# Side-chain replacements in a minibinder for a bacterial cupin

The target is a bacterial cupin type-2 domain-containing protein.

Target sequence: MKTITTLLLSLFSLLVYSQEFVGEFNKVRPDSAFENIHIHQISTNPNSTTFAIWVKNKVKIHKHVNHVEHIYITQGEGRFQLGSTTYHIEPGDLIIVPEDTWHGVSVTSDVPLRVISIQTPEFNGIDRIFKD

Starting minibinder: VSEEEYRKYYEELKRFNERTEQAWIDPNAEPMTPEEYARLLDELIEIYAQLVRYAKDPRKKAAYERILRKLREDRQQ

Nothing here was measured in a lab: the structures and binding effects are all computational predictions.

## Candidate 1: Tyr37Gln

Tyr37, in the binder's second helix, rests against Ile126 in a target loop. Relative to the starting design, Tyr37Gln is predicted to make a poorer binder. The variant cannot be placed reliably on the target, so its contacts are unknown. Smaller, more flexible glutamine may miss the particular fit that tyrosine provides. The starting sequence remains the working design.

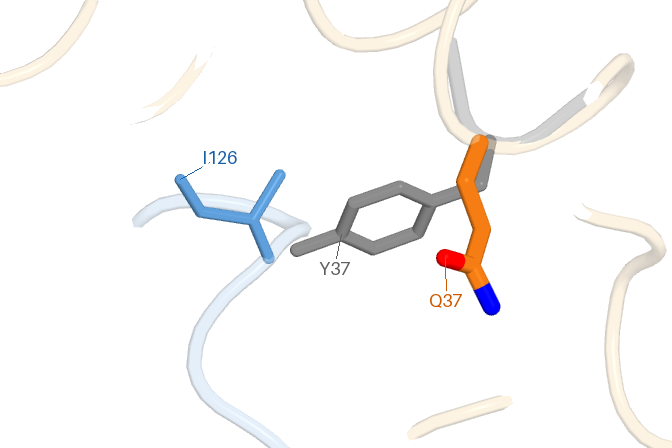
Tyr37Gln laid onto the earlier pose beside target Ile126, with the old side chain gray, the new one orange and the target's residues blue. Dashes in these pictures mark polar contacts in a single prediction; the text counts only contacts that most of the models share.

## Candidate 2: Tyr10Phe

In the binder's first helix, Tyr10 lies against target Thr44 and hydrogen-bonds to its backbone. The Tyr10Phe variant's computed binding underperforms the working design, so tyrosine stays. No dependable pose emerges. Phenylalanine is tyrosine without the hydroxyl, which makes the loss of that hydrogen bond the likely cause.

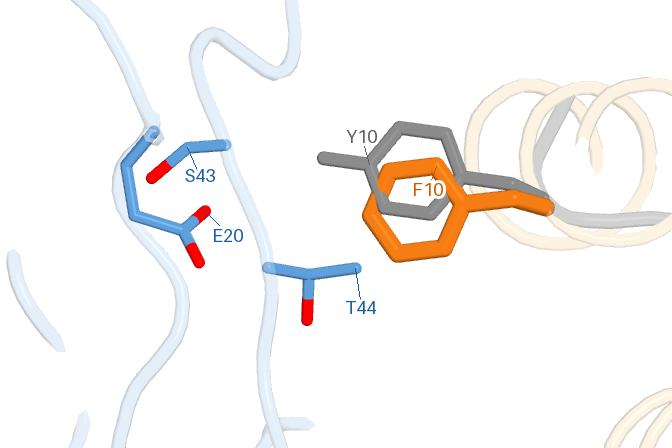
Tyr10Phe on the earlier pose, with target Glu20, Ser43 and Thr44.

## Candidate 3: Tyr64Asn

Binder Tyr64, in the third helix, contacts Pro46 in a target loop. Should Tyr64Asn be adopted, the target is expected to be held more weakly, and the replacement is dropped. The modelled arrangement is uncertain. Aromatic rings stack well against proline, and short, polar asparagine probably cannot supply an equivalent surface.

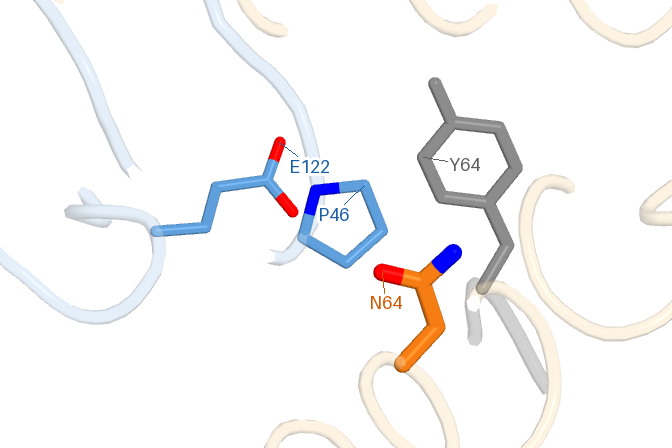
Tyr64Asn with target Pro46 and Glu122.

## Candidate 4: Tyr37Leu

Tyr37Leu puts a branched hydrocarbon in place of the binder ring that meets target Ile126. Compared with the working design, it makes a poorer predicted binder and is set aside. Its position on the target is unresolved. Leucine is ordinarily a good partner for isoleucine, so hydrophobicity alone seems insufficient here.

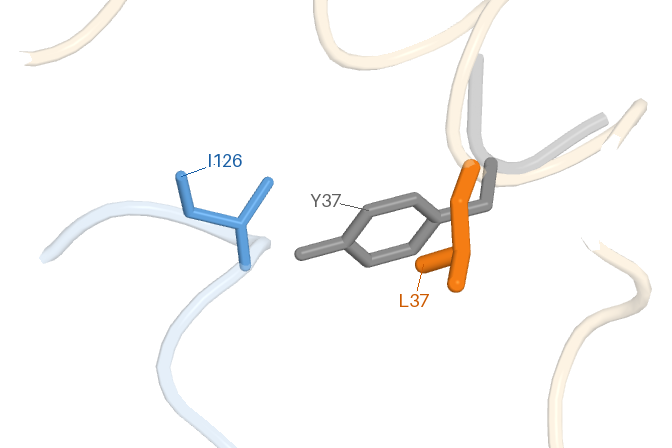
Tyr37Leu on the earlier pose, beside target Ile126.

## Candidate 5: Lys14Glu

Lys14, on the binder's first helix, only grazes target Gln41, and Lys14Glu reverses its charge. The variant's predicted binding parallels the working design, which is left unchanged. Glu14 has no lasting contact with the target, the pose moves, and binder Glu21 loses touch with target Ile39. In this design, the lysine apparently contributes little.

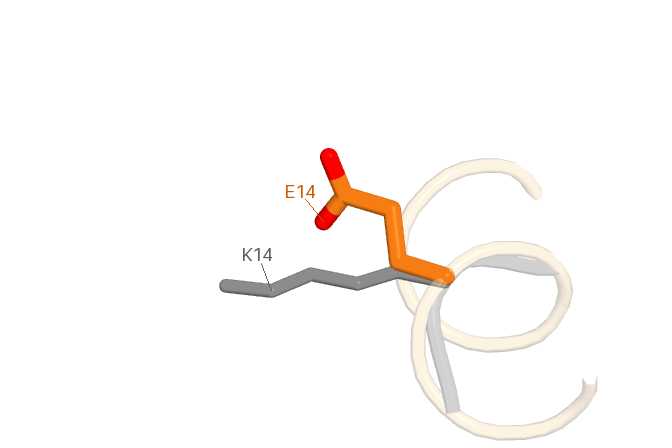
Lys14Glu with the old binder laid onto the new pose and no target residue near enough to draw.

## Candidate 6: Asp74Glu

Asp74, near the end of the binder's third helix, has no regular partner on the target. With Asp74Glu, the target is expected to be held about equally tightly, so aspartate stays. The longer side chain hydrogen-bonds to target Asn66, and in a shifted pose binder Tyr37 meets target Ile129. An exposed hydrogen bond competes with water, which may explain the lack of gain.

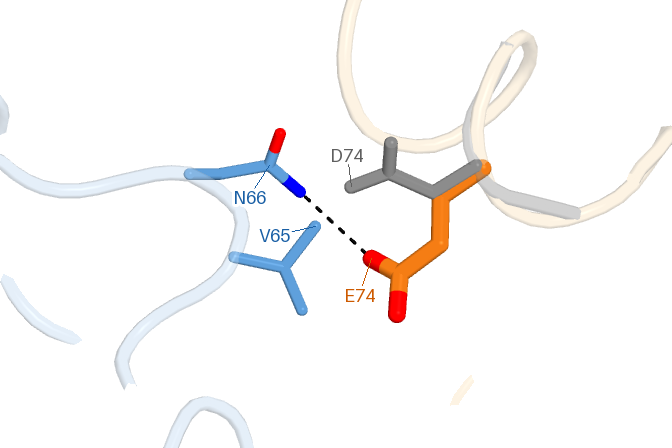
Asp74Glu near target Val65 and Asn66, with the old binder laid onto the new pose.

## Candidate 7: Lys60Gln

The binder's Lys60, also in the third helix, makes no consistent contact with the target. Against the working design, Lys60Gln gives a roughly equivalent binder in the prediction and is not carried forward. Gln60 settles against target Pro46, but this small added contact seems too minor to matter.

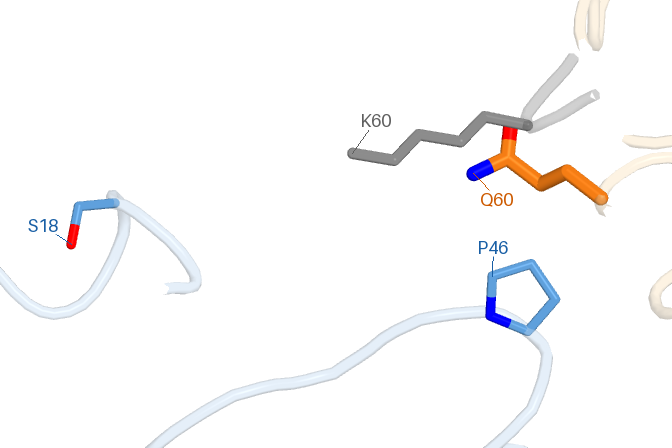
Lys60Gln with target Ser18 and Pro46.

## Candidate 8: Phe16Ser

Phe16, in the binder's first helix, just brushes target Gly125. The Phe16Ser variant's modelled binding falls short of the working design, and phenylalanine is kept. The complex has no well-defined arrangement, which so faint a contact hardly explains. The ring may support the binder's own fold, a job that little serine would do poorly.

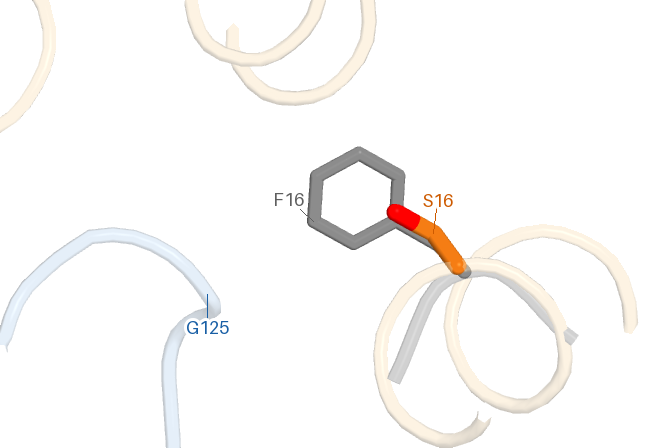
Phe16Ser on the earlier pose, near target Gly125.

## Candidate 9: Tyr37Phe

Tyr37Phe keeps the binder's ring beside target Ile126 and removes only its hydroxyl. Should it be adopted, the target is predicted to be held more weakly, so the working design stands. The variant lacks a trustworthy pose. The hydroxyl seems to matter, although Tyr37 shows no hydrogen bond to the target, and the contacts leave its role unexplained.

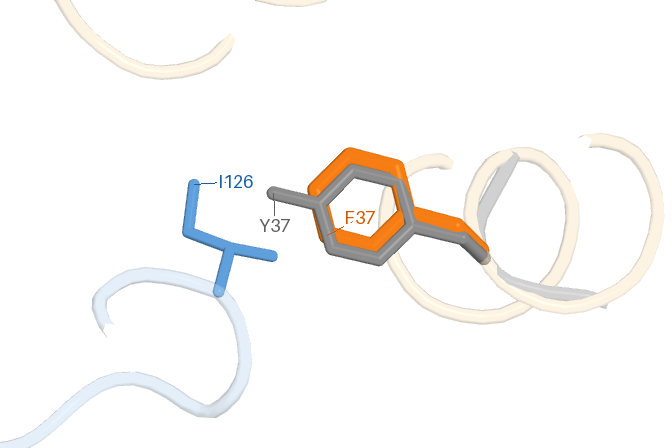
Tyr37Phe on the earlier pose, beside target Ile126.

## Candidate 10: Leu13Val

Leu13, in the binder's first helix, makes only glancing contact with target Glu122. Relative to the working design, Leu13Val is computed to make a poorer binder and is discarded. Where it sits on the target is unclear. Valine is shorter and branches next to the backbone, which helices tolerate less well, so the cost may arise within the binder.

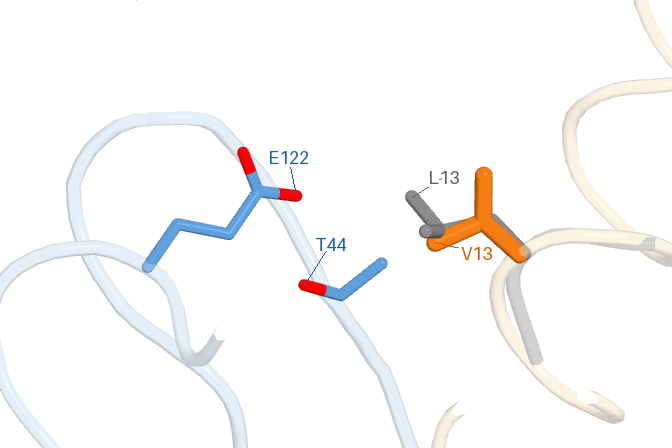
Leu13Val on the earlier pose, with target Thr44 and Glu122.

## Candidate 11: Asn28Ile

Asn28, in the loop after the binder's first helix, lightly touches target Glu35 and Asn36. The Asn28Ile variant's predicted binding trails the working design, so asparagine remains. No firm placement is found. Asparagine often helps a loop turn, and bulky isoleucine may disturb that shape or sit poorly beside these polar neighbours.

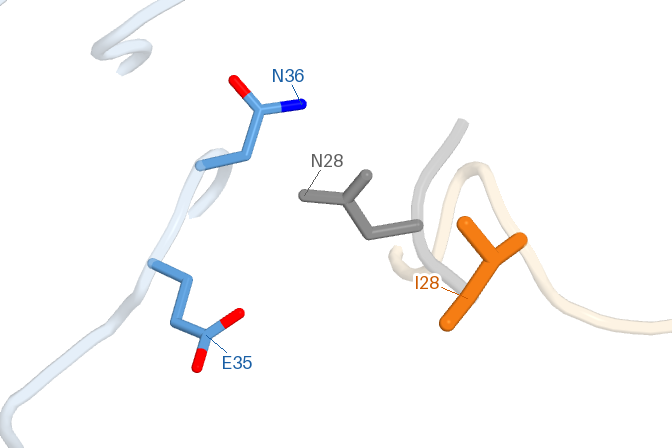
Asn28Ile with target Glu35 and Asn36.

## Candidate 12: Tyr48Pro

Tyr48, in the binder's second helix, hydrogen-bonds to Glu122 in a target loop. If Tyr48Pro is adopted, a weaker hold on the target is expected, and the working design goes on without it. The pose becomes unreliable. Proline has no hydrogen-bond donor to offer the glutamate and tends to kink helices, and either could be responsible.

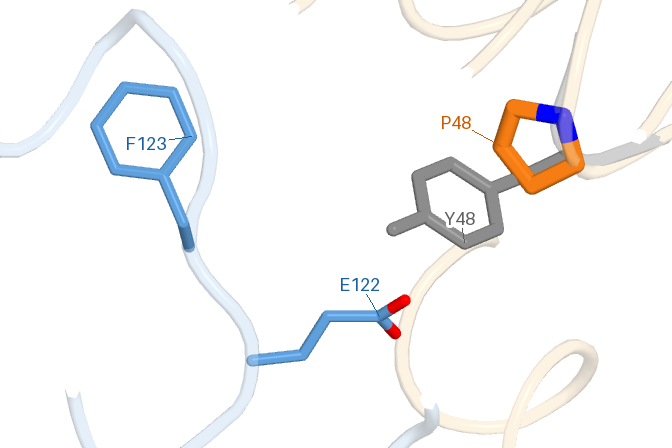
Tyr48Pro on the earlier pose, with target Glu122 and Phe123.

## Candidate 13: Tyr37Pro

Tyr37Pro exchanges the binder's aromatic contact with target Ile126 for a small ring tied to the backbone. It makes a poorer predicted binder than the working design and is left behind. Again the binder's placement is uncertain. Proline may strain the helix, but since glutamine, leucine and phenylalanine also fall short, the simplest inference is that this position needs tyrosine's shape and hydroxyl together.

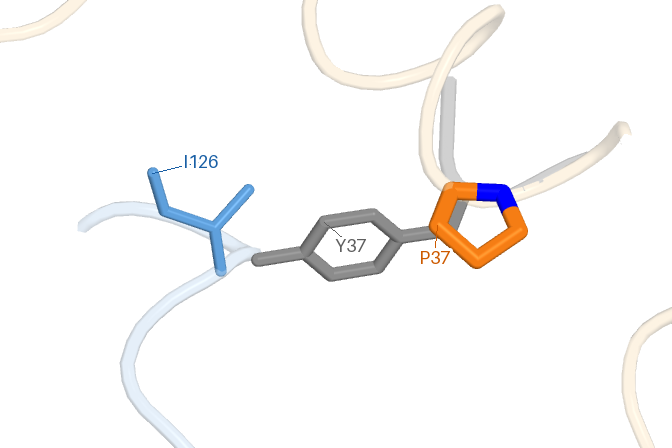
Tyr37Pro on the earlier pose, beside target Ile126.

## Candidate 14: Glu21Tyr

Glu21, in the binder's first helix, lies against target Ile39 and Phe123 and forms a salt bridge with target Arg128. The Glu21Tyr variant's predicted binding outperforms the working design by a wide margin, and it becomes the new working design.

The salt bridge is gone, but Tyr21 contacts the target's Ile39, Phe51, His64 and Phe123 and hydrogen-bonds to its Gln119. The pose adjusts, and binder Trp24 gains contacts with target Lys63 and His64, plus a backbone hydrogen bond to target Lys60. Such largely hydrophobic and aromatic surroundings probably suit a ring much better than a charged carboxylate, while the hydroxyl still finds a polar partner.

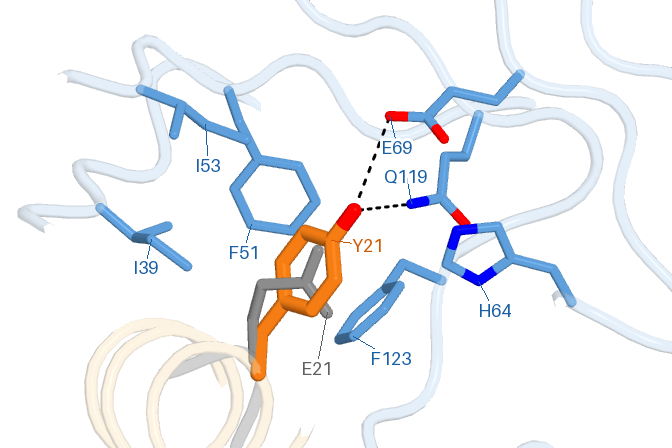
Glu21Tyr among target Ile39, Phe51, Ile53, His64, Glu69, Gln119 and Phe123.

## Candidate 15: Lys14Gln

In the current pose, binder Lys14 rests against Gln41 on a target strand. Should Lys14Gln be adopted, the target is expected to be held more weakly, so lysine is retained.

Gln14 only skims the target's Gln41, Thr44 and Glu122, and the pose slides. Binder Asn17 and Thr20 gain hydrogen bonds with the target's Phe123 to Arg128 stretch. However, Asn17 loses its bond to Gln41, and binder Tyr10 lets go of Thr44. Glutamate was tolerated here when Lys14 hardly reached the target, so the lysine may matter only in the pose that comes with Tyr21.

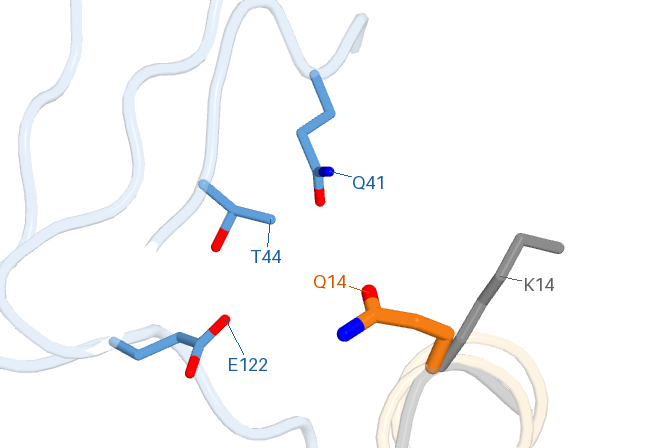
Lys14Gln with target Gln41, Thr44 and Glu122, the old binder laid onto the new pose.

## Candidate 16: Tyr48Lys

Binder Tyr48 now both leans against target Glu122 and hydrogen-bonds to it. Relative to the working design, Tyr48Lys is predicted to make a far better binder, and it is carried forward alongside Glu21Tyr.

Lys48 forms a salt bridge with Glu122, and binder Tyr64 gains a hydrogen bond to the same glutamate. Elsewhere, binder Thr20 gains a backbone hydrogen bond to target Arg128 and binder Ile25 contacts target Ile39, while Trp24 loses target Lys63. A positive charge likely complements Glu122 better than a neutral hydroxyl does, and unlike proline, lysine is comfortable in a helix.

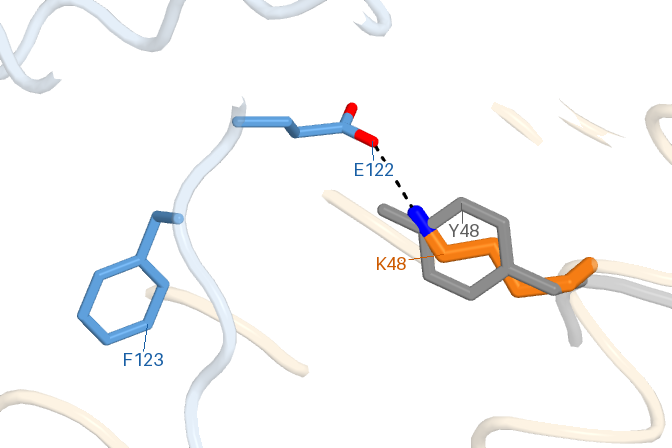
Tyr48Lys with target Glu122 and Phe123.

## Candidate 17: Ile67Val

Ile67, in the binder's third helix, touches target Pro46. The Ile67Val variant's computed binding roughly matches the working design, which keeps isoleucine. The shorter valine no longer holds a steady contact with the target. That contact seems dispensable, perhaps because binder Ala63 and Tyr64 also cover the proline.

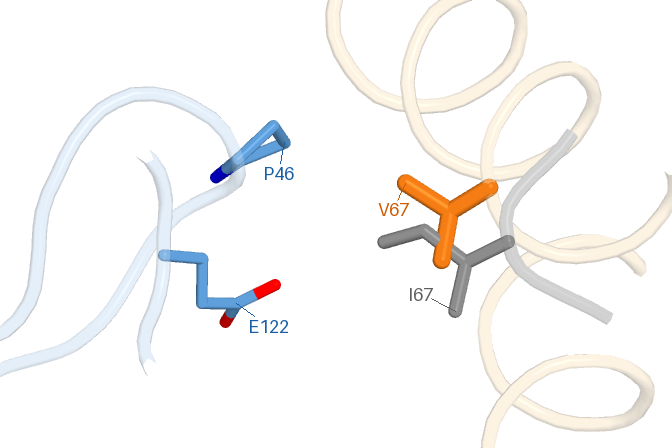
Ile67Val with target Pro46 and Glu122.

## Candidate 18: Glu18Met

Glu18, in the binder's first helix, lies along the target strand bearing Ile39, His40 and Gln41, and hydrogen-bonds to the backbone of Gln41. With Glu18Met, the target is predicted to be held far more weakly, and the replacement is rejected.

Met18 touches the same residues, but the hydrogen bond disappears. Methionine can fill the space yet is a poor acceptor, so it probably covers a polar backbone group without satisfying it.

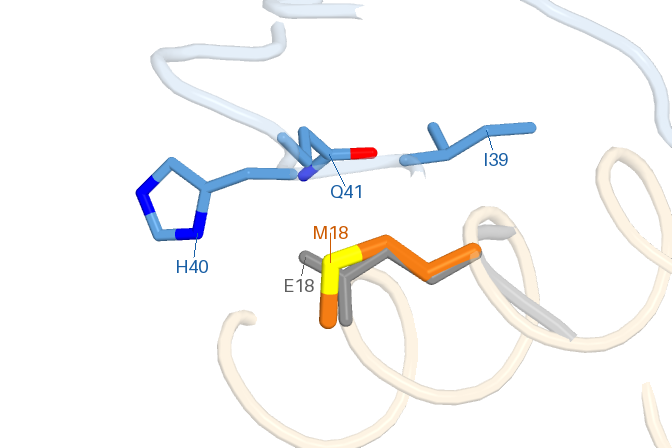
Glu18Met with target Ile39, His40 and Gln41.

## The resulting design

The best design combines Glu21Tyr and Tyr48Lys. It is predicted to bind far better than the starting minibinder, and its modelled interface is well defined.

Final sequence: VSEEEYRKYYEELKRFNERTYQAWIDPNAEPMTPEEYARLLDELIEIKAQLVRYAKDPRKKAAYERILRKLREDRQQ

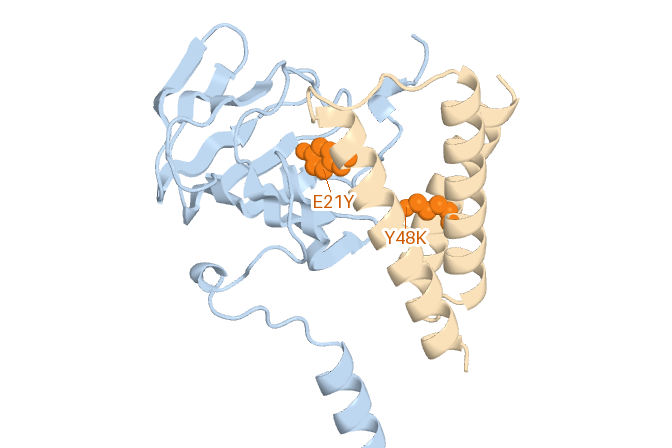
The whole final complex, with the target pale blue, the binder pale orange and the side chains that differ from the start as orange spheres.

## What this target wants from a binder

The predictions favor a first helix anchored by tyrosine at position 21. In the final model, its ring sits among the target's Ile39, Phe51, Ile53, His64 and Phe123, with hydrogen bonds to His64, Glu69 and Gln119. Nearby, binder Trp24 and Ile25 add broad contacts and backbone hydrogen bonds to target Lys60, though neither was varied.

Along the same helix, the models prefer side chains that pair with the target's backbone: Glu18 for Gln41 and Tyr10 for Thr44. With Tyr21 present, lysine is also preferred over glutamine at position 14.

The other helices do best with Lys48 opposite target Glu122, Tyr37 against target Ile126, and Tyr64 against target Pro46 and Glu122. Binder positions 60, 67 and 74 tolerate the modest replacements tried, with no predicted gain.

The predictions argue against removing those polar anchors, putting proline in the second helix, or substituting even phenylalanine for Tyr37. They also favor keeping the binder's Leu13, Phe16 and Asn28, which hardly touch the target but may hold the binder in the shape its interface needs.